# Nanobody design against a DUF3081 domain-containing protein from Alteromonadales

Target sequence: MKNQLDVSGLLAAFNKISQYGQRTESGYKLDGIEASSDFDGYTVYLSDGVSQLTVFFHNKYQLDTPDNAASERLLNKLTYIQTHEY

Starting nanobody, numbered sequentially along the chain: QVQLVESGGGLAQAGGSLRLSCAASGRISSLKAVAWFRQPPGKEREFVAAGSVRSDDTYYADSVKGRFTISRDNAKNTVYLQMNSLKPEDTAVYYCAASHPFQGPDEELFVYWGQGTQVTVSS

The two are predicted to dock like this:
């Protein structure tokens, strides 16, 4: 479960948040996760306010998180969003 | 919230040209990618072309490169596919698609789809 979320899954979650979420100043928010991007959409950001995932072009990402427990909370929520029917 | 409507399909002879249009409406300001896919008779849907909404970046399937051109008119919220040097193998239902990120040509990235427009190329 914990290592099943790949870049395509992160982008699927990003799309779901953008489709079904409420608009915010910088993007969209759904189920506690804010999704935003750079101007061109090449770099996308997913954050729960504590940790942030940055998804780059060509299957790369970076996770900024204070500790392992925080990282697991963000990743588990993204997996939930990826698979949930809205 | 997002509606895509294709037009411009029809019957063409081999060597001819067609231009497809895709009009977008609704909540479109966060879309960063537009694309064309096609489904030939009896086959799975396949990628044709994709473009950025914000830059000149484009991608083409090898089978159409040099013959097809994706373009857009942001004032009209319309995407085009110019299809030149048409071949019978180009016969398919053509779909317009859009996505929030611009991350490549993979079909699963595209979450808004039109209903499709038929293109038939005779020899």
């Amino acid at each position: 479960m914990k290592n099943q979320l790949d870049v395509s899954g992160l982008l699927a979650a990003f799309n779901k948040i953008s489709q079904y979420g409420q608009r915010t100043e910088s993007g969209y928010k759904l189920d506690g996760i804010e999704a935003s991007s750079d101007f061109d959409g090449y770099t996308v950001y997913l954050s729960d306010g504590v940790s942030q995932l940055t998804v780059f072009f060509h299957n790369k990402y970076q996770l900024d998180t204070p500790d392992n427990a925080a990282s697991e909370r963000l990743l588990n929520k993204l997996t939930y969003i990826q698979t949930h029917e809205y | 919230q997002v509606q895509l409507v294709e037009s411009g399909g029809g019957l063409a002879q081999a060597g001819g040209s067609l231009r497809l249009s895709c009009a977008a409406s609704g909540r479109i300001s966060s879309l960063k990618a537009v694309a064309w896919f096609r489904q030939p008779p009896g086959k799975e849907r396949e990628f044709v072309a994709a473009g950025s909404v914000r830059s000149d970046d484009t991608y083409y399937a090898d089978s159409v490169k040099g013959r097809f051109t994706i373009s857009r008119d942001n004032a009209k919220n319309t995407v085009y596919l110019q299809m030149n040097s048409l071949k019978p193998e180009d016969t398919a239902v053509y779909y317009c698609a859009a996505s929030h990120p611009f991350q490549g040509p993979d079909e699963e990235l595209f979450v808004y789809w039109g209903q499709g427009t038929q293109v038939t190329v005779s020899s």

All structures and binding outcomes here were computed from predicted interfaces, and none was measured.

## Step 1

With Q103->W and L109->S in CDR3, predicted affinity fell sharply. Both original residues had touched target L11, and Q103 had also met target F57 and hydrogen-bonded to the target's Y42 backbone. The variant could not be placed reliably, so the starting design remained the incumbent.

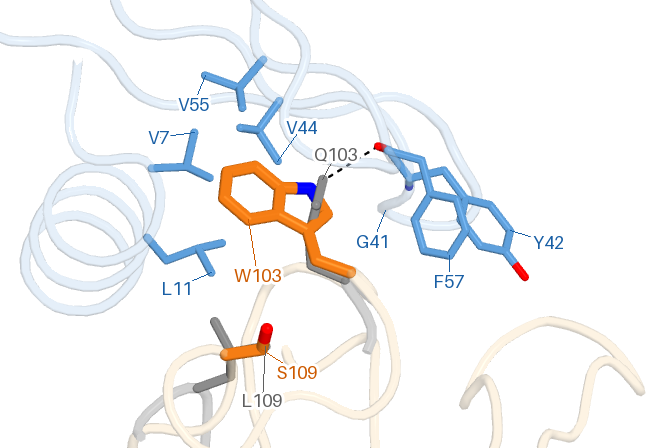
Q103->W and L109->S near target L11, Y42 and F57, with old side chains gray, new ones orange and target residues blue. Here and below, any dashes link polar atoms that lie close in one sampled model; only those that persist from model to model count as bonds in the text.

## Step 2

R27->K (CDR1), R54->Y (CDR2) and F102->M (CDR3) made the modelled interaction much weaker. The arginines had hydrogen-bonded to the target backbone at G21 and F39, while F102 had rested against target Y42. No dependable structure emerged to show which change mattered.

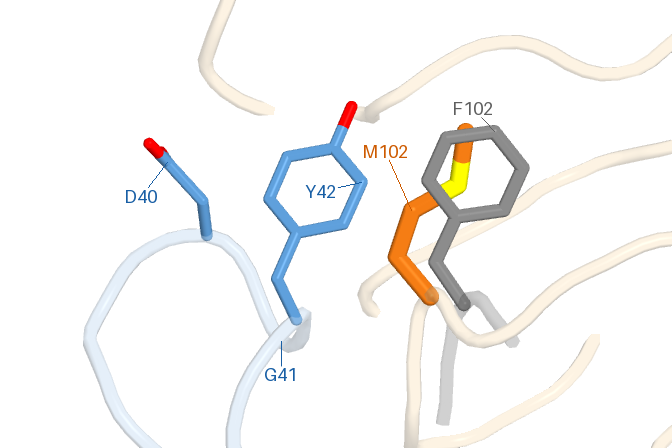
F102->M beside target D40, G41 and Y42.

## Step 3

The CDR3 mutations H100->N, P101->D and V111->T were far inferior by the score. The original residues had covered the target helix at F14, N15, S18 and Q19. A charge beside target F14 may have been costly, but the variant's placement was too uncertain to tell.

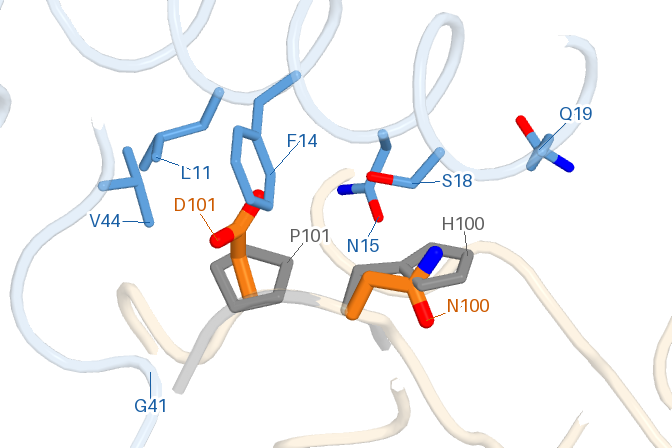
P101->D and H100->N near target F14, N15 and S18, with the variant laid onto the earlier design's pose.

## Step 4

S30->N, P101->F and Q103->F raised predicted affinity greatly, and this variant became the incumbent. Where P101 had touched only target F14, F101 also reached L11, N15 and V44. F103 gave up glutamine's hydrogen bond but lay against target L11, Y42, T43, V44, V55, F56 and F57. The two rings probably filled a hydrophobic surface between helix and strands, though no mutation was tested alone.

In CDR1, N30 only grazed target Y28, which S30 had rested against. Binder S29 gained a hydrogen bond to target R23, and binder R27 shifted close to that same positive residue.

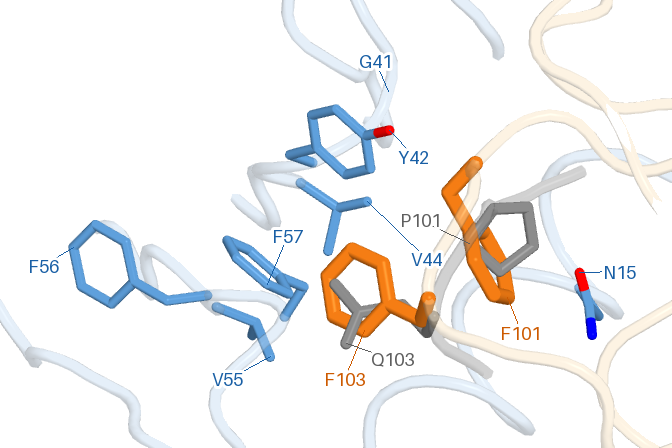
Q103->F and P101->F among target N15, Y42, V44, V55, F56 and F57.

## Step 5

Predicted affinity dropped steeply with F103->H and Y112->W, and no trustworthy complex was obtained. Y112 had only skimmed target S18, whereas F103 had been surrounded by largely nonpolar target residues. Histidine's smaller, polar ring plausibly suited that site poorly, although the tryptophan could also have contributed.

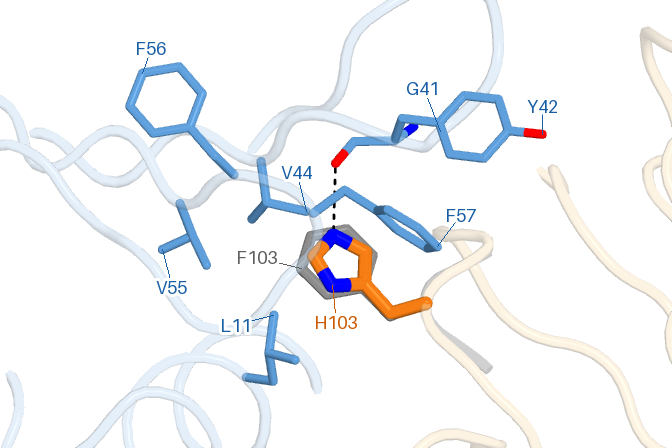
F103->H near target L11, Y42, V44 and F57.

## Step 6

R54->E, F101->V and F102->L left the modelled interaction far weaker, with the binder's position unresolved. Glutamate put a negative charge where R54 had adjoined target D40. The other mutations removed the rings lying against target F14 and Y42, so both repulsion and lost packing were possible causes.

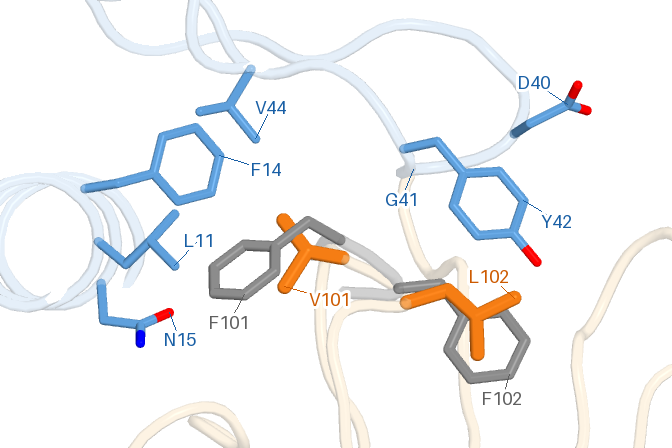
F101->V and F102->L near target L11, F14 and Y42.

## Step 7

Combining R54->I, D57->F and L109->I proved far inferior by the score. The CDR2 changes removed a positive charge beside target D40 and the side chain that had hydrogen-bonded to target Y42. L109 had been peripheral. Without a reliable model, the cause stayed open.

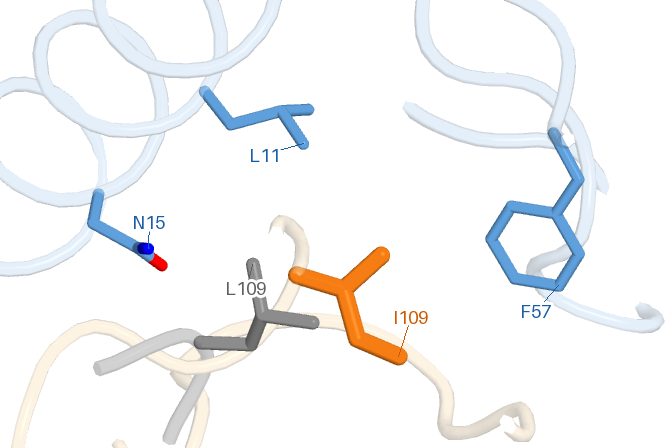
L109->I near target L11, N15 and F57.

## Step 8

Under R54->K, F102->N and L109->N, predicted affinity fell. K54 stayed against target F39 and D40, and position 109 remained marginal. N102 kept the backbone hydrogen bond to target G41 and the contact with Y42, and added a bond to the target's D40 backbone. However, binder K32 and H100 both lost their hydrogen bonds to target S37. The new polar contact may not have repaid those losses and the missing ring.

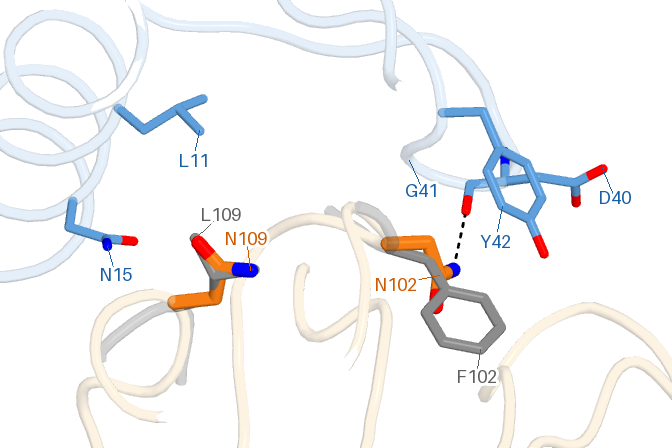
F102->N and L109->N near target N15, D40, G41 and Y42.

## Step 9

The modelled interaction weakened greatly with K32->S, F102->V and L109->Y. K32 had hydrogen-bonded to target S37 and the D38 backbone while lying along F39 to G41. The short serine only brushed target D40 and G41. V102 retained its predecessor's contacts and Y109 touched target L11, making the loss of lysine's reach and charge the likeliest explanation.

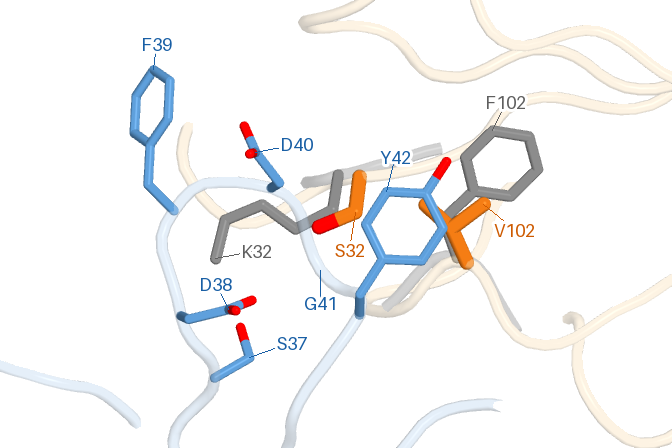
F102->V and K32->S along target S37 to Y42.

## Step 10

N30->S and F101->V together lowered predicted affinity sharply. S30 regained the starting contact with target Y28, but V101 touched only target F14, losing L11, N15 and V44. Since F103 was still present, that ring alone seemed insufficient, and valine was probably too short to span the neighboring surface.

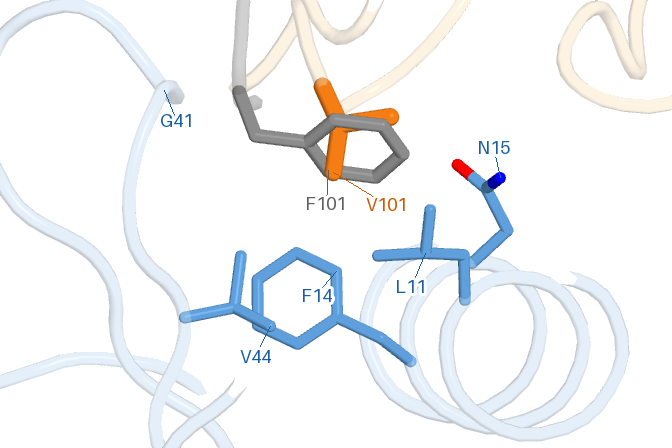
F101->V near target L11, F14, N15 and V44.

## Step 11

By the score, F101->V, F103->V and V111->Q were far inferior to the incumbent. They shrank both side chains on the target's hydrophobic patch and put a longer, polar one beside target N15 and Q19. Lost nonpolar bulk was a plausible cause, but the predicted arrangement was unreliable.

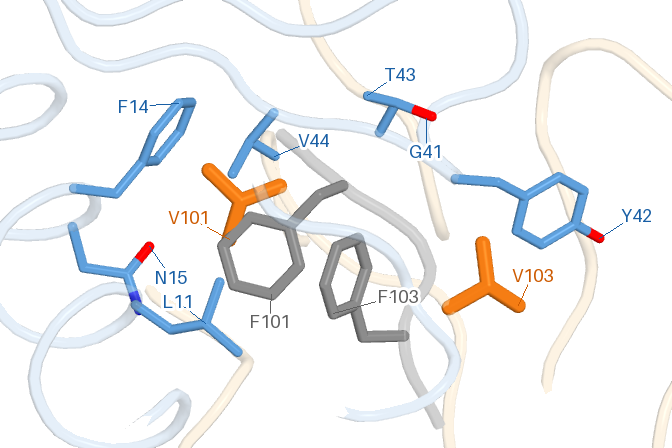
F103->V and F101->V near target L11, F14 and V44, with the variant superimposed on the earlier design's pose.

## Step 12

R54->Y and H100->L left predicted affinity about level, and the incumbent was kept. Y54 touched target F39 but no longer D40. L100 lost target S18 yet retained F14, Y28 and the backbone hydrogen bond to S37, a bond that needs no particular side chain. Neither arginine nor histidine appeared essential here.

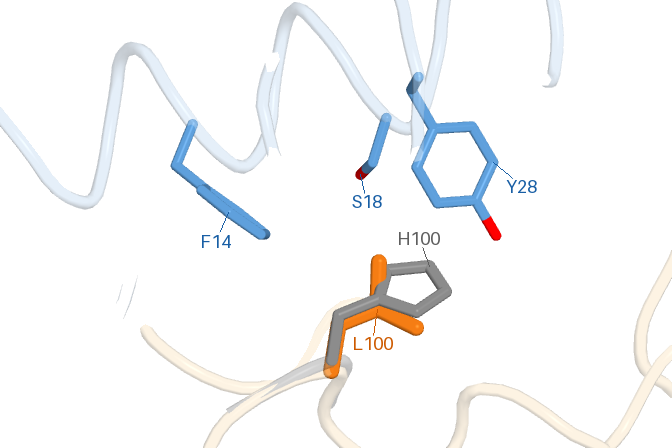
H100->L beside target F14, S18 and Y28.

## Step 13

With H100->Y, F103->L and L109->I, the modelled interaction became much weaker. Y100 lost target Y28 and the bond to S37, while L103 kept only target L11, Y42 and F57. I109 remained peripheral. Binder R27 formed new hydrogen bonds to the target backbone, but these apparently could not offset the poorer CDR3 fit.

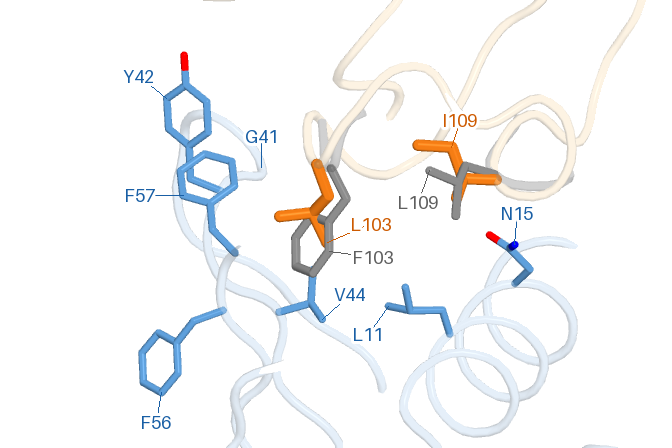
F103->L and L109->I near target L11, N15, Y42 and F57.

## Step 14

A large fall in predicted affinity followed K32->R, R54->K and F102->L. R32 replaced lysine's network with a hydrogen bond to the target's F39 backbone. K54 made no lasting contact, and L102 lost target Y42 and the bond to G41. Positive charge alone evidently did not preserve the fit to this loop, perhaps because arginine's tip is bulkier.

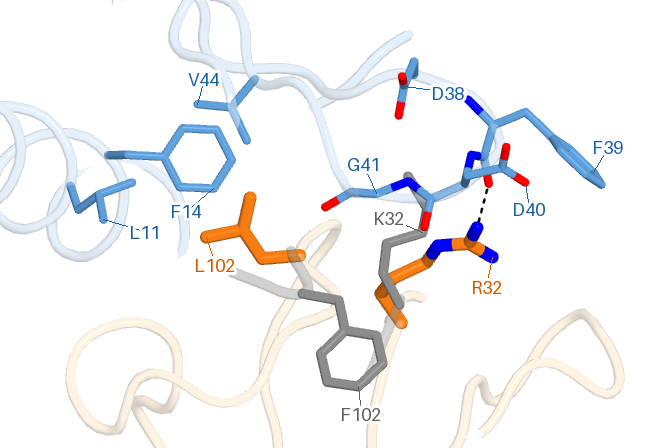
K32->R and F102->L near target D38 to G41.

## Step 15

S29->A, R54->N and F103->L gave a variant far inferior by the score. Alanine lacked the hydroxyl for bonding to target R23. N54 bonded to the target's F39 backbone but left D40, and L103 missed target T43 and V55. As in step 13, leucine covered less of the patch than phenylalanine, though its share of the loss was unknown.

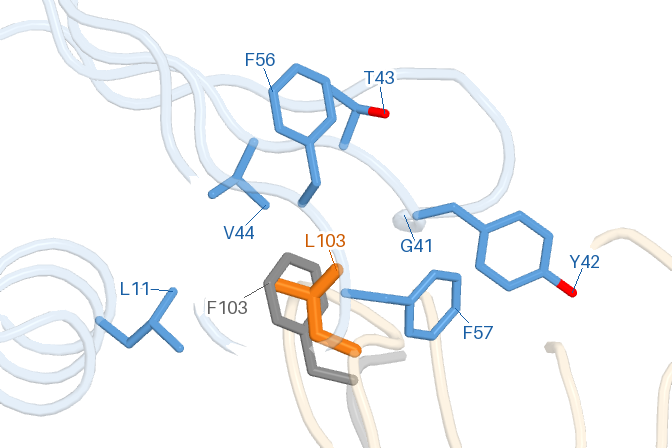
F103->L among target L11, Y42, T43, V44 and F57.

## Step 16

Predicted affinity fell heavily with R54->S and F102->D, and the model found no convincing placement. R54 had lain against target F39 and D40, and F102 against target Y42. Removing a positive charge and adding a negative one near this acidic loop may have caused repulsion.

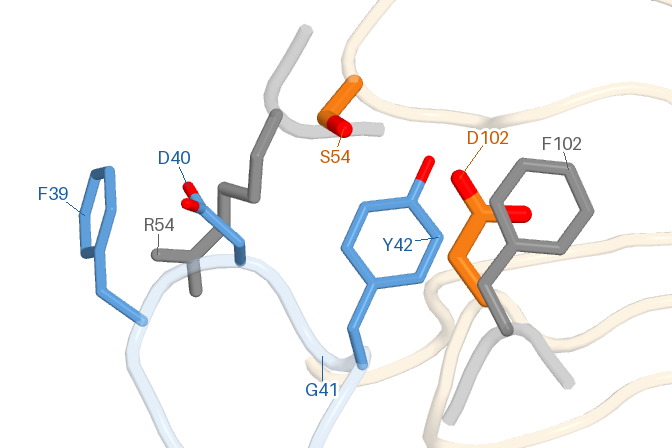
F102->D and R54->S beside target F39 to Y42.

## Step 17

N30->L and R54->K made the modelled interaction stronger, and both were carried into a new incumbent. N30 had only grazed target R23, G27 and Y28, whereas L30 settled against all three and S26. K54 preserved the contacts with target F39 and D40. Binder R27 no longer sat close to the like charge of target R23, and binder L109 regained a backbone hydrogen bond to target N15.

Leucine's closer packing was the likelier source of the gain, since K54 added no contacts and had appeared in two inferior variants, but the mutations were not separated.

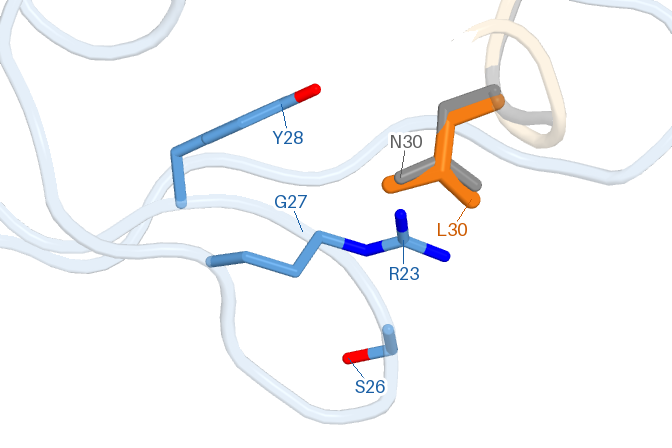
N30->L against target R23, S26, G27 and Y28.

## Step 18

Y59->L, F101->G and F103->Q sent predicted affinity far below the incumbent's. Y59 had only brushed target Y42, while the phenylalanines had covered the hydrophobic patch around target L11 and V44. Losing those rings was the probable cause, although no credible complex was available to check.

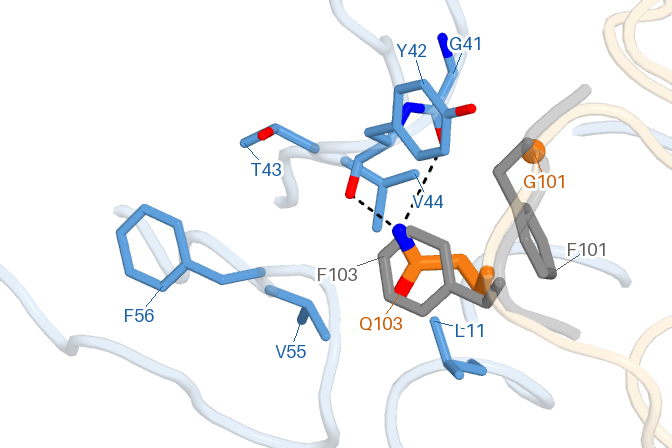
F103->Q and F101->G near target L11, Y42, V44 and F56.

## Step 19

After F101->L, F102->G and L109->H, the modelled interaction was much weaker. L101 kept target L11 and F14 but lost N15 and V44. G102 retained the backbone bond to target G41 but had no side chain to meet Y42, and H109 lost the bond to target N15. The hydrogen bonds to target S37 also disappeared, suggesting a broadly looser fit.

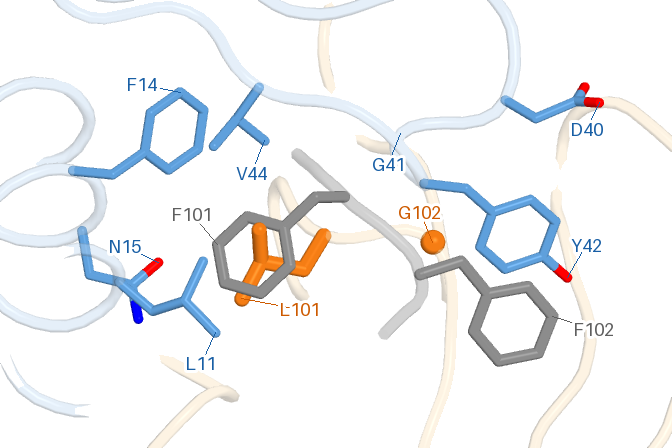
F101->L and F102->G near target L11, F14, Y42 and V44.

## The final design

The step 17 incumbent was the best overall, carrying S30->L, R54->K, P101->F and Q103->F relative to the start. Its predicted interface was confident, and it was far superior to the starting design by the score.

Final sequence: QVQLVESGGGLAQAGGSLRLSCAASGRISLLKAVAWFRQPPGKEREFVAAGSVKSDDTYYADSVKGRFTISRDNAKNTVYLQMNSLKPEDTAVYYCAASHFFFGPDEELFVYWGQGTQVTVSS

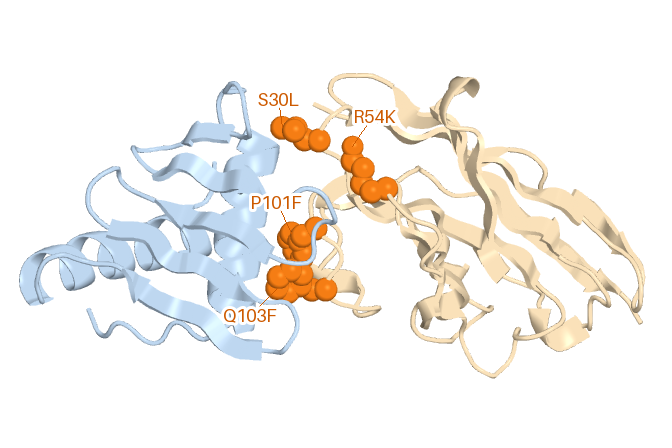
The whole final complex, with the target pale blue, the binder pale orange and side chains that differ from the start as orange spheres.

## What this target wants from a binder

The predictions favored phenylalanines at binder positions 101 and 103, covering target L11, F14, V44 and V55 to F57. Every variant with a smaller or more polar residue at either position fell far behind the incumbent, though always alongside other mutations. Between them, binder F102 supplied a ring against target Y42 and a backbone bond to G41.

Along the target's S37 to Y42 loop, the models favored binder K32 over serine or arginine, with binder D57 bonding to target Y42. Binder position 54 accepted lysine, arginine or tyrosine in suitable combinations, and position 100 accepted histidine or leucine. Near target R23 and Y28, the preferred arrangement was a hydrogen-bonding serine at binder 29 and a nonpolar leucine at 30.

The predictions argued against shrinking the CDR3 rings, placing acidic side chains near target D40, and trading close packing for extra hydrogen bonds.